# Mutating a minibinder against a molybdopterin synthase sulfur carrier subunit

The starting design is a 76-residue minibinder that lays three strands and nearby loops against the molybdopterin synthase sulfur carrier subunit from Agaricomycetes.

Target sequence: MTTPISSTPSASPPPPTITVLYFAGASTATGLTTEAVALPSTPLPLAELGALLAARHPHTNFSAVLAQSGWAVDEEMVDDPRAVVLKGGEEVAVICPVSGG

Starting design: LPALVAARYEQANGKDYLVLWDKNGKPILARIHKDGRVTSRNAIVRKLSNTEFIAEYKGETFLLRVDGKDVAVIPQ

Computed backbone of the complex, before any changes:
Amino acid sequence: MTTPISSTPSASPPPPTITVLYFAGASTATGLTTEAVALPSTPLPLAELGALLAARHPHTNFSAVLAQSGWAVDEEMVDDPRAVVLKGGEEVAVICPVSGG
Amino acid sequence: LPALVAARYEQANGKDYLVLWDKNGKPILARIHKDGRVTSRNAIVRKLSNTEFIAEYKGETFLLRVDGKDVAVIPQ
């Protein structure tokens, strides 16, 4: 007796996602150290990701943290987020400035 | 000013990192692997122990001494 199990394996491929890492003040502001984020389109300029992340964390100081933060993609620091695009599968870190001393 | 001025130890997504800042405020990310290797695109970092690392950046050498998330940056 075999029942055909429709093993639609994990279905169609999921939408492109990235993993966001939140360090220091970014982690405090969001309450997370990491977050999986679906990209609304690909390629997505990294410069547009900040607004997307801020919208996911309203009613926090995260937008202010973002305005002062740097970015890394796949463990490589980004000088100009306007020059980088995301396609899915990347790890993107939000790195707060060093605390003033 | 020394080439590195600050550092922190961070954990995210099951991974361990050192974040370093240079004298101009530019961050540098280093990943600490479970086997003790440390990888970075912008600095050379070696693990000496669970609490001490050596970083080489812009021709300068630093001892990094870790206490929780705090990291002392000690020019050599």
């Amino acid at each position: 007796m075999t029942t055909p199990i429709s093993s639609t394996p994990s279905a169609s491929p999921p939408p492109p996602t990235i993993t966001v890492l939140y360090f220091a003040g970014a982690s405090t502001a969001t309450g997370l150290t990491t977050e999986a984020v679906a990209l609304p389109s690909t390629p997505l300029p990294l410069a547009e990701l900040g607004a997307l992340l801020a919208a996911r964390h309203p009613h926090t100081n995260f937008s202010a943290v973002l305005a002062q933060s740097g970015w890394a993609v796949d463990e490589e620091m980004v000088d100009d987020p306007r020059a980088v695009v995301l396609k899915g599968g990347e790890e993107v870190a939000v790195i707060c400035p060093v605390s003033g001393g | 000013l020394p080439a590195l001025v600050a550092a922190r130890y961070e954990q995210a997504n099951g991974k361990d990192y050192l974040v370093l800042w240079d004298k101009n405020g530019k961050p540098i990310l280093a990943r600490i692997h479970k086997d003790g290797r440390v990888t970075s695109r912008n600095a050379i970092v070696r693990k000496l122990s669970n609490t001490e690392f050596i970083a080489e950046y812009k021709g300068e050498t630093f001892l990094l001494r870790v206490d929780g998330k705090d990291v002392a940056v000690i020019p050599q």

The binder's Glu10, Ala12, Tyr17 and Leu29 gather around target Phe23, while its Pro27 lies against Met77 and Ile95. Binder Trp21 rests on Pro97 and Val98 and hydrogen bonds to the Cys96 backbone. Salt bridges join binder Lys15, Lys26 and Arg31 to target Glu91, Asp79 and Glu75, respectively.

All structures and outcomes here are computed, and none has been confirmed by experiment. Each trial mutates the binder and is compared with the baseline, the leading design at that point.

## Trial 1: A12R

What does A12R, in the first strand, do to predicted binding?

It leaves it essentially unchanged, and the starting design remains the baseline. Like alanine, Arg12 touches target Leu21, Phe23 and Thr33, and it adds a hydrogen bond to the Tyr22 backbone. Binder Tyr17 loses touch with Leu21, so gain and loss may cancel.

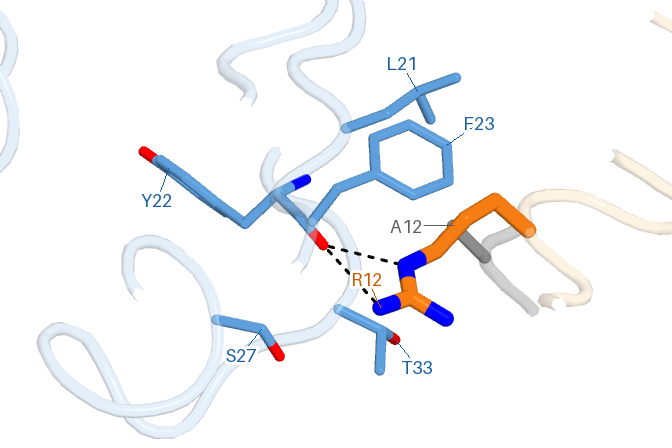
A12R beside target Leu21, Tyr22, Phe23 and Thr33, with the old side chain gray, the new one orange and target residues blue. In every panel, a dashed line is a polar contact in that particular model; the text counts only contacts that most of the models share.

## Trial 2: V19I/R41F

How does the binder fare with V19I in the second strand and R41F in a loop?

It is predicted to bind far better, and both mutations enter the baseline. Val19 only grazes target Phe23 and Ile95, whereas the larger isoleucine settles against both. Arg41 touches target Glu76, and phenylalanine covers Glu75 as well, plausibly lying along the nonpolar parts of these glutamates. The trial cannot divide the credit between the two mutations.

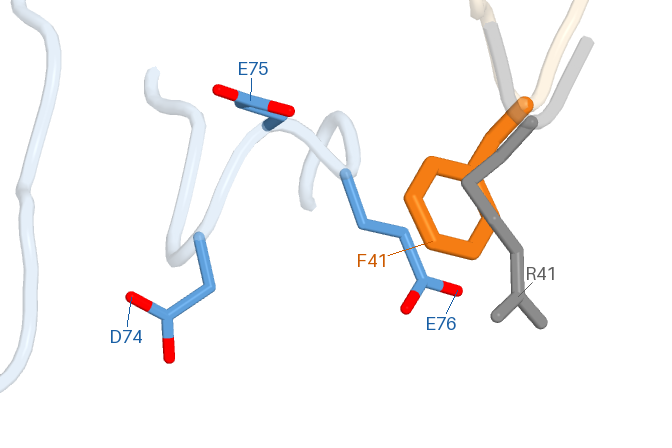
R41F with target Asp74, Glu75 and Glu76.

## Trial 3: N42E

What follows from N42E, at the neighboring loop position?

Predicted affinity increases, and Glu42 is carried forward. Asparagine hardly reaches target Met77, but glutamate lies against it and hydrogen bonds to its backbone. The extra length probably lets the carboxylate reach a backbone NH, a useful partner in an otherwise acidic loop.

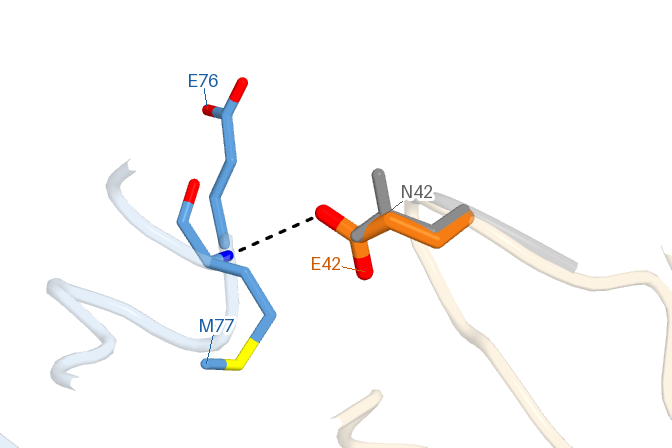
N42E with target Glu76 and Met77.

## Trial 4: E10K

How does the charge reversal E10K, in the first strand, turn out?

It is predicted to be very damaging and is discarded. Glu10 rests on target Phe23 and hydrogen bonds to the Ala24 backbone, while Lys10 finds no lasting partner. The binder shifts, parting its Ala6 from target Val98 and its Ala12 from Leu21 and Phe23. Lysine cannot accept a hydrogen bond as glutamate does, so an anchor has probably been removed.

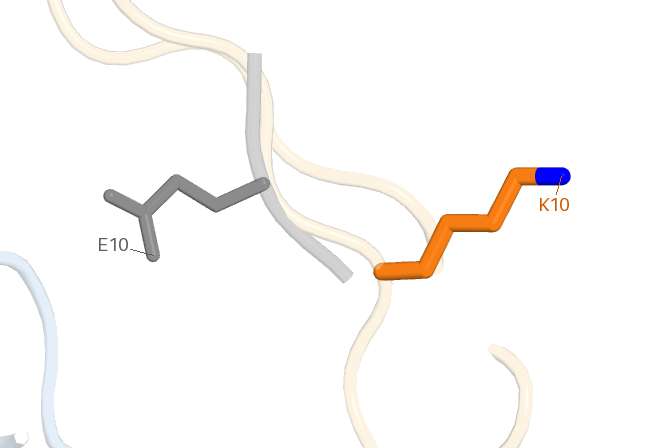
E10K, with the old binder laid onto the new pose and no target residue near enough to draw.

## Trial 5: I19L/P27E

What happens when I19L in the second strand accompanies P27E in the third?

Predicted binding is sharply reduced, so neither is kept. Leu19 still meets target Phe23 and Ile95, and Glu27 still meets Met77 and Ile95. Nearby, binder Trp21 loses its contact with Ala24 and its bond to the Cys96 backbone, and binder Leu29 trades Phe23 for Glu75 and Met77. A charge on this nonpolar patch may be costly, but the altered shape at position 19 could also be responsible.

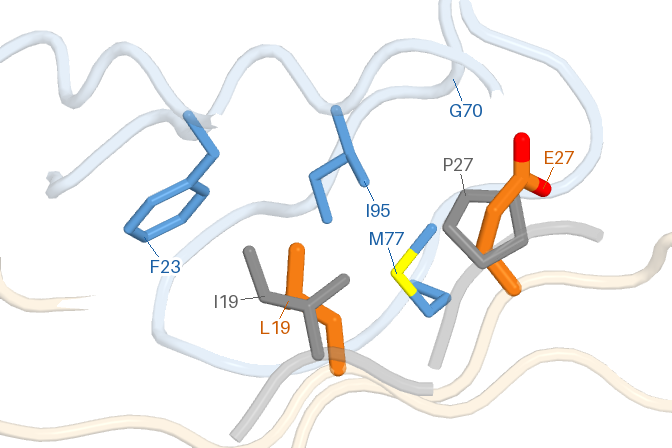
I19L/P27E with target Phe23, Gly70, Met77 and Ile95.

## Trial 6: A12L/L29F

What is the effect of enlarging side chains in the first and third strands with A12L/L29F?

The calculation strongly disfavors the pair, and the baseline stands. Leu12 keeps target Phe23 and Thr33 but loses Leu21. Phe29 adds Ala72, Glu75, Met77 and Ala93 to leucine's partners, Phe23 and Ile95. However, binder Glu10 and Glu42 both lose their bonds to the target backbone, and Glu42 ends up near the like charge of target Asp79. The added bulk may disturb the fit, though neither mutation can be singled out.

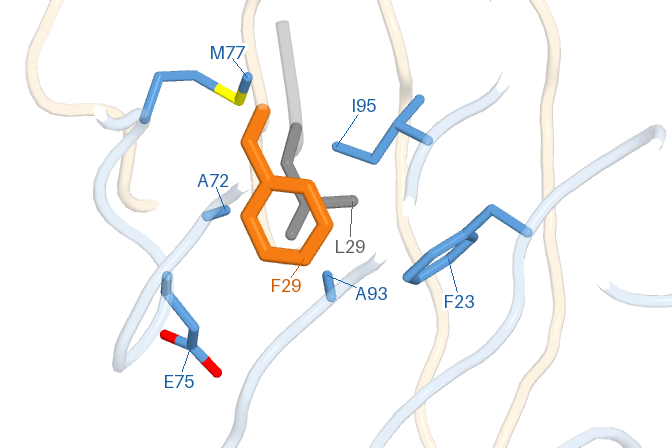
L29F with target Phe23, Ala72, Glu75, Met77, Ala93 and Ile95.

## Trial 7: F41Q

How does a polar side chain compare with the loop's aromatic ring in F41Q?

The mutant is predicted to bind much worse, so Phe41 stays. Glutamine keeps target Glu76 and bonds to the Met77 backbone, but gives up Glu75. Binder Glu42 loses its own bond to Met77, and the salt bridge from binder Lys26 to target Asp79 breaks. The new hydrogen bond seems a poor exchange for these contacts.

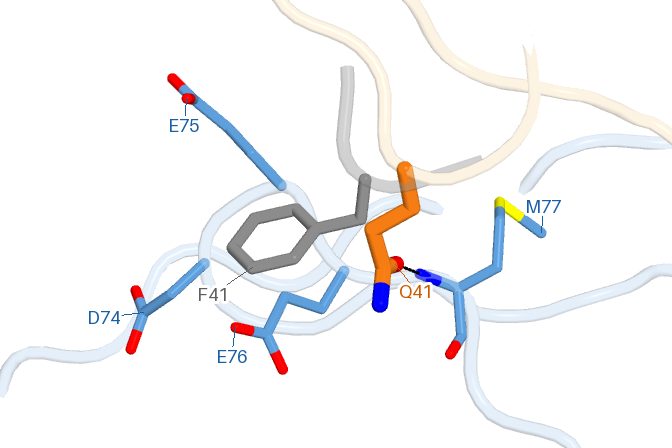
F41Q with target Asp74, Glu75, Glu76 and Met77.

## Trial 8: I28L

What comes of I28L, a swap of isomers in the third strand?

Predicted affinity decreases, and the mutation is dropped. Both side chains only brush target Met77, so direct contact does not explain the result. The bond from binder Glu42 to the Met77 backbone disappears, which suggests an indirect effect on how the binder's loop sits.

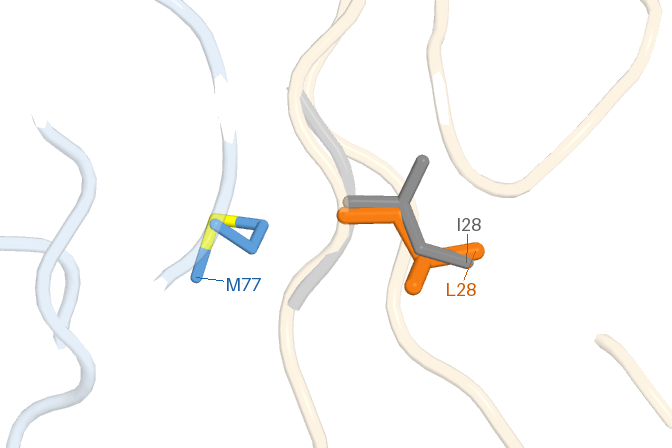
I28L with target Met77.

## Trial 9: L1N

How does L1N, at the binder's N-terminus, affect the prediction?

Predicted binding is about the same, and the baseline keeps Leu1. Neither residue makes a persistent contact with the target, which probably explains why trading a nonpolar side chain for a polar one matters so little.

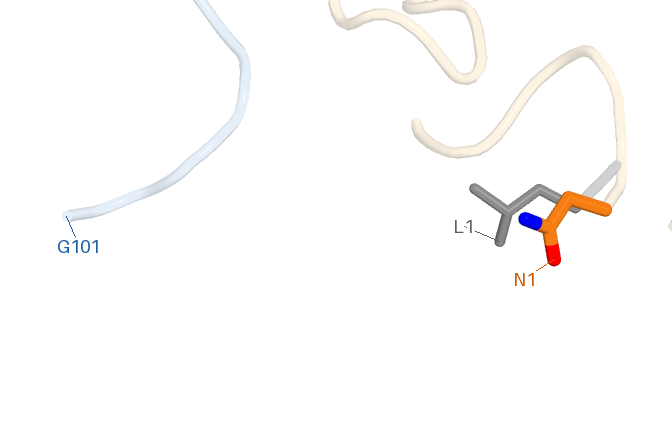
L1N with target Gly101.

## Trial 10: I28W

What does a large aromatic side chain do in the third strand with I28W?

It is predicted to be tolerated, with no advantage, and is not adopted. Tryptophan makes fuller contact with target Met77 than isoleucine does, and binder Tyr17 and Leu29 gain Glu75. In exchange, binder Ile19 leaves Ile95, Pro27 leaves Met77 and Leu29 leaves Phe23. Contact appears to be redistributed without net benefit, and unlike Leu28, Trp28 spares the binder's Glu42 bond.

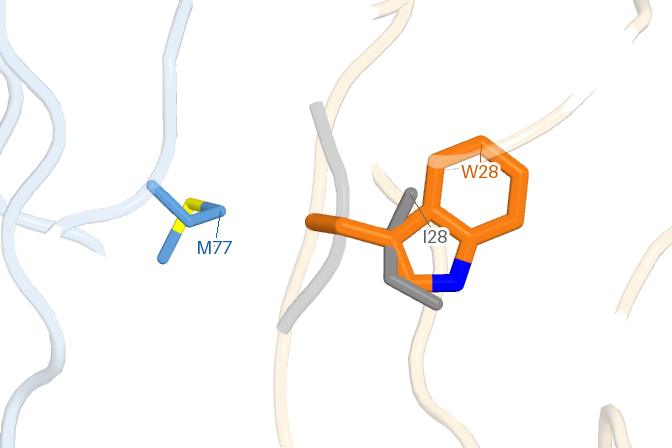
I28W with target Met77.

## Trial 11: A6D/F41T

What results from combining A6D in the first strand with F41T in the loop?

Predicted binding is reduced, leaving the baseline as it is. Asp6 has only a faint contact with target Val98, a nonpolar neighbor that alanine rests against. The small Thr41 touches target Glu76 but not Glu75. Binder Glu42 also loses its bond to Met77, and Ile19 its contact with Ile95. Either mutation could contribute.

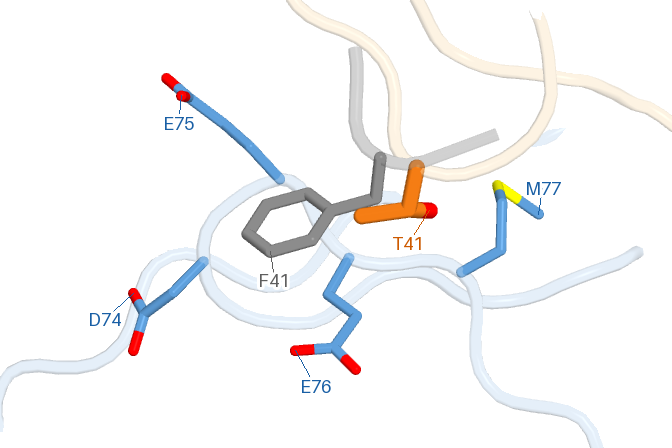
F41T with target Asp74, Glu75, Glu76 and Met77.

## Trial 12: V5K/F41K

How do lysines in the first strand and the loop perform in V5K/F41K?

The pair is disfavored by the calculation and set aside. Val5 has no stable target contact, and Lys5 only skims Val98. Lys41 might seem suited to the target's acidic loop, but it touches Glu76 without forming a salt bridge and loses Glu75. Binder Glu42 and Ile19 again lose their holds on Met77's backbone and Ile95. Opposite charge apparently does not replace the ring, although the two mutations are not separated here.

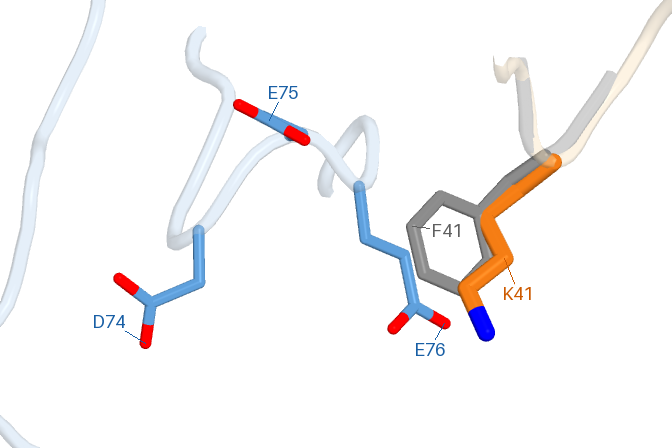
F41K with target Asp74, Glu75 and Glu76.

## Trial 13: F41I

What happens when the loop's aromatic side chain becomes aliphatic in F41I?

Predicted affinity falls steeply, and Phe41 is retained. Isoleucine touches target Glu76 but misses Glu75, with no other contact changes evident. Hydrophobicity alone therefore seems insufficient. Every alternative seen at this position lacks the Glu75 contact, suggesting that the broad, flat ring is what spans both glutamates.

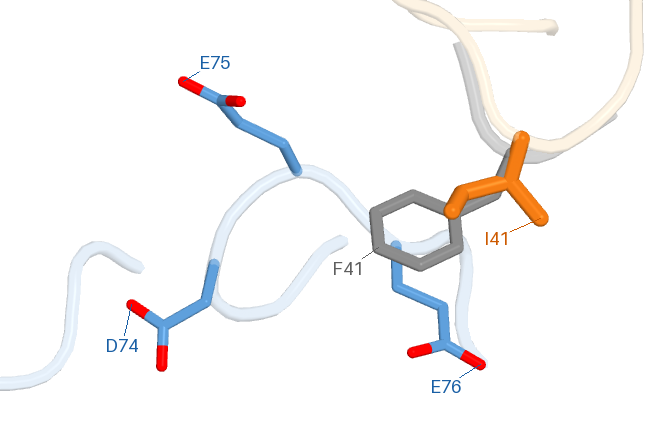
F41I with target Asp74, Glu75 and Glu76.

## Trial 14: Y17H/E42W

Where does Y17H in the second strand, paired with E42W in the loop, leave the design?

It is predicted to bind far worse, and both mutations are rejected. The smaller His17 keeps target Phe23 but loses Leu21. Trp42 lies against target Met77 and Asp79 without glutamate's backbone bond, while binder Phe41 loses Glu75 and Pro27 loses Met77. Disruption along the target's acidic loop is a plausible cause, but His17 may share the blame.

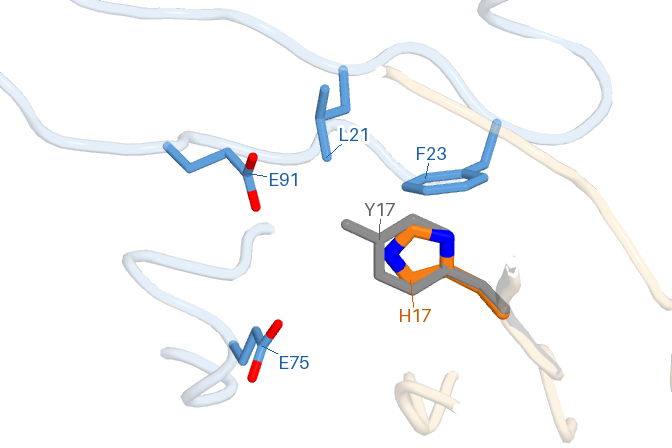
Y17H with target Leu21, Phe23, Glu75 and Glu91.

## Trial 15: E10Q

What does removing the first-strand charge with E10Q do?

Predicted binding is essentially unchanged, so Glu10 stays. Glutamine preserves the contact with target Phe23 and the bond to the Ala24 backbone, and adds one to the Tyr22 backbone. Binder Tyr17 gains Glu75, while Ala12 loses Thr33 and Ile19 loses Ile95. Set beside E10K, this suggests that position 10 needs a hydrogen bond acceptor more than a negative charge.

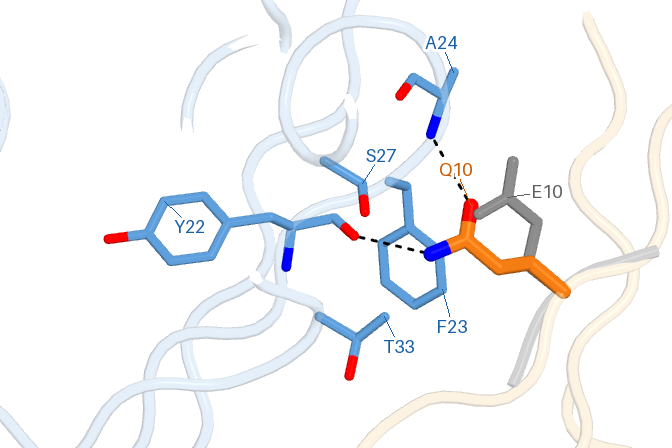
E10Q with target Tyr22, Phe23, Ala24 and Thr33.

## Trial 16: E10Q/L29Q

What if E10Q is joined by L29Q in the third strand?

The combination is predicted to be tolerated, but it does not displace the baseline. Gln10 again bonds to the backbone of target Tyr22 and Ala24. Gln29 gives up leucine's contacts with Phe23 and Ile95 and leans on Glu75. Since E10Q alone is also neutral, those leucine contacts appear dispensable, at least alongside Gln10.

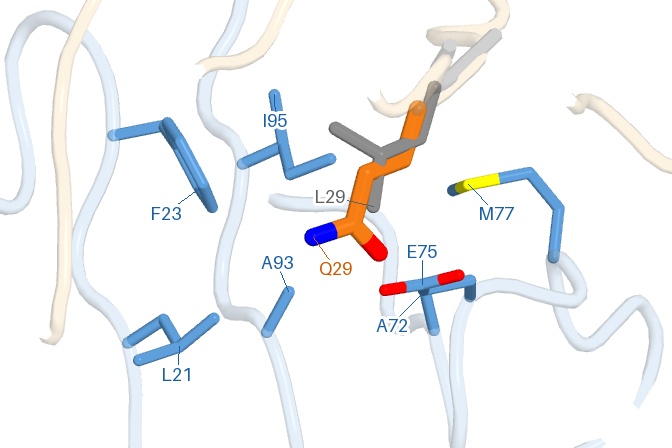
L29Q with target Phe23, Glu75, Met77 and Ile95.

## Trial 17: E10I/R31K

How does the design respond to E10I in the first strand with R31K in the third?

The mutations are predicted to be highly damaging together and are not kept. Ile10 touches target Phe23, but its side chain cannot bond to Ala24. Lys31 still touches target Glu75, yet its salt bridge moves to Glu91, which loses its hydrogen bond from binder Asn13. Binder Ala12 also leaves Leu21 and Thr33. Losing the position 10 anchor would fit the earlier trials, though R31K is not tested alone.

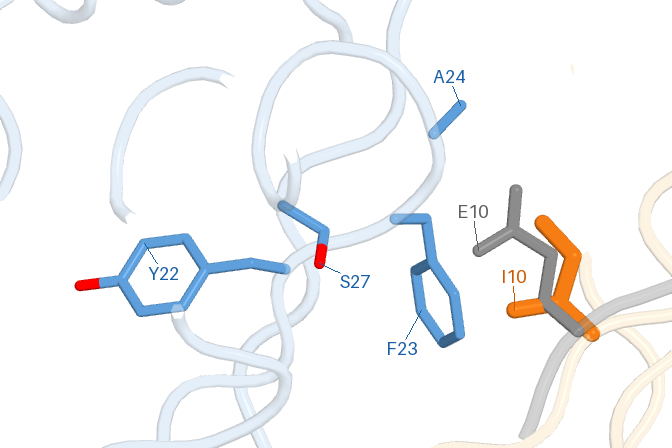
E10I with target Tyr22, Phe23, Ala24 and Ser27.

## The final design

The best design overall carries V19I/R41F/N42E. It is predicted to bind far better than the start, and its interface is modelled with confidence.

Final sequence: LPALVAARYEQANGKDYLILWDKNGKPILARIHKDGRVTSFEAIVRKLSNTEFIAEYKGETFLLRVDGKDVAVIPQ

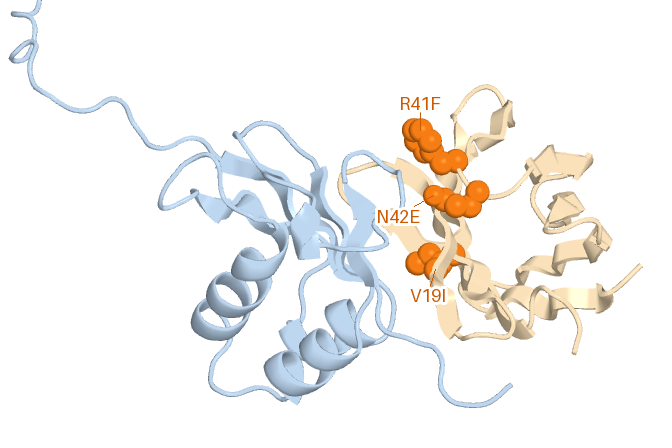
The whole final complex, with the target pale blue, the binder pale orange and side chains that differ from the start as orange spheres.

## What this target wants from a binder

Along the target's Glu75 to Met77 loop, the predictions favor phenylalanine at binder position 41, covering both glutamates, and glutamate at 42, bonding to the Met77 backbone. At position 10 they favor glutamate or glutamine, either of which bonds to the Ala24 backbone.

Between these sites, the favored design covers target Leu21, Phe23, Met77 and Ile95 with binder Ala12, Tyr17, Ile19, Pro27 and Leu29. Binder Trp21 holds the Cys96 backbone, and Lys15, Lys26 and Arg31 pair with surrounding acidic residues, although their individual worth is untested. There is predicted latitude for Asn1, Arg12, Trp28 and, alongside Gln10, Gln29, but none brings a gain.

The calculations argue against lysine at 10, leucine at 28 and nonaromatic replacements at 41. They also caution, from paired mutations only, against added bulk at both 12 and 29 or a charge at 27. Extra contacts are not favored when they cost the binder its hydrogen bonds to the target's backbone.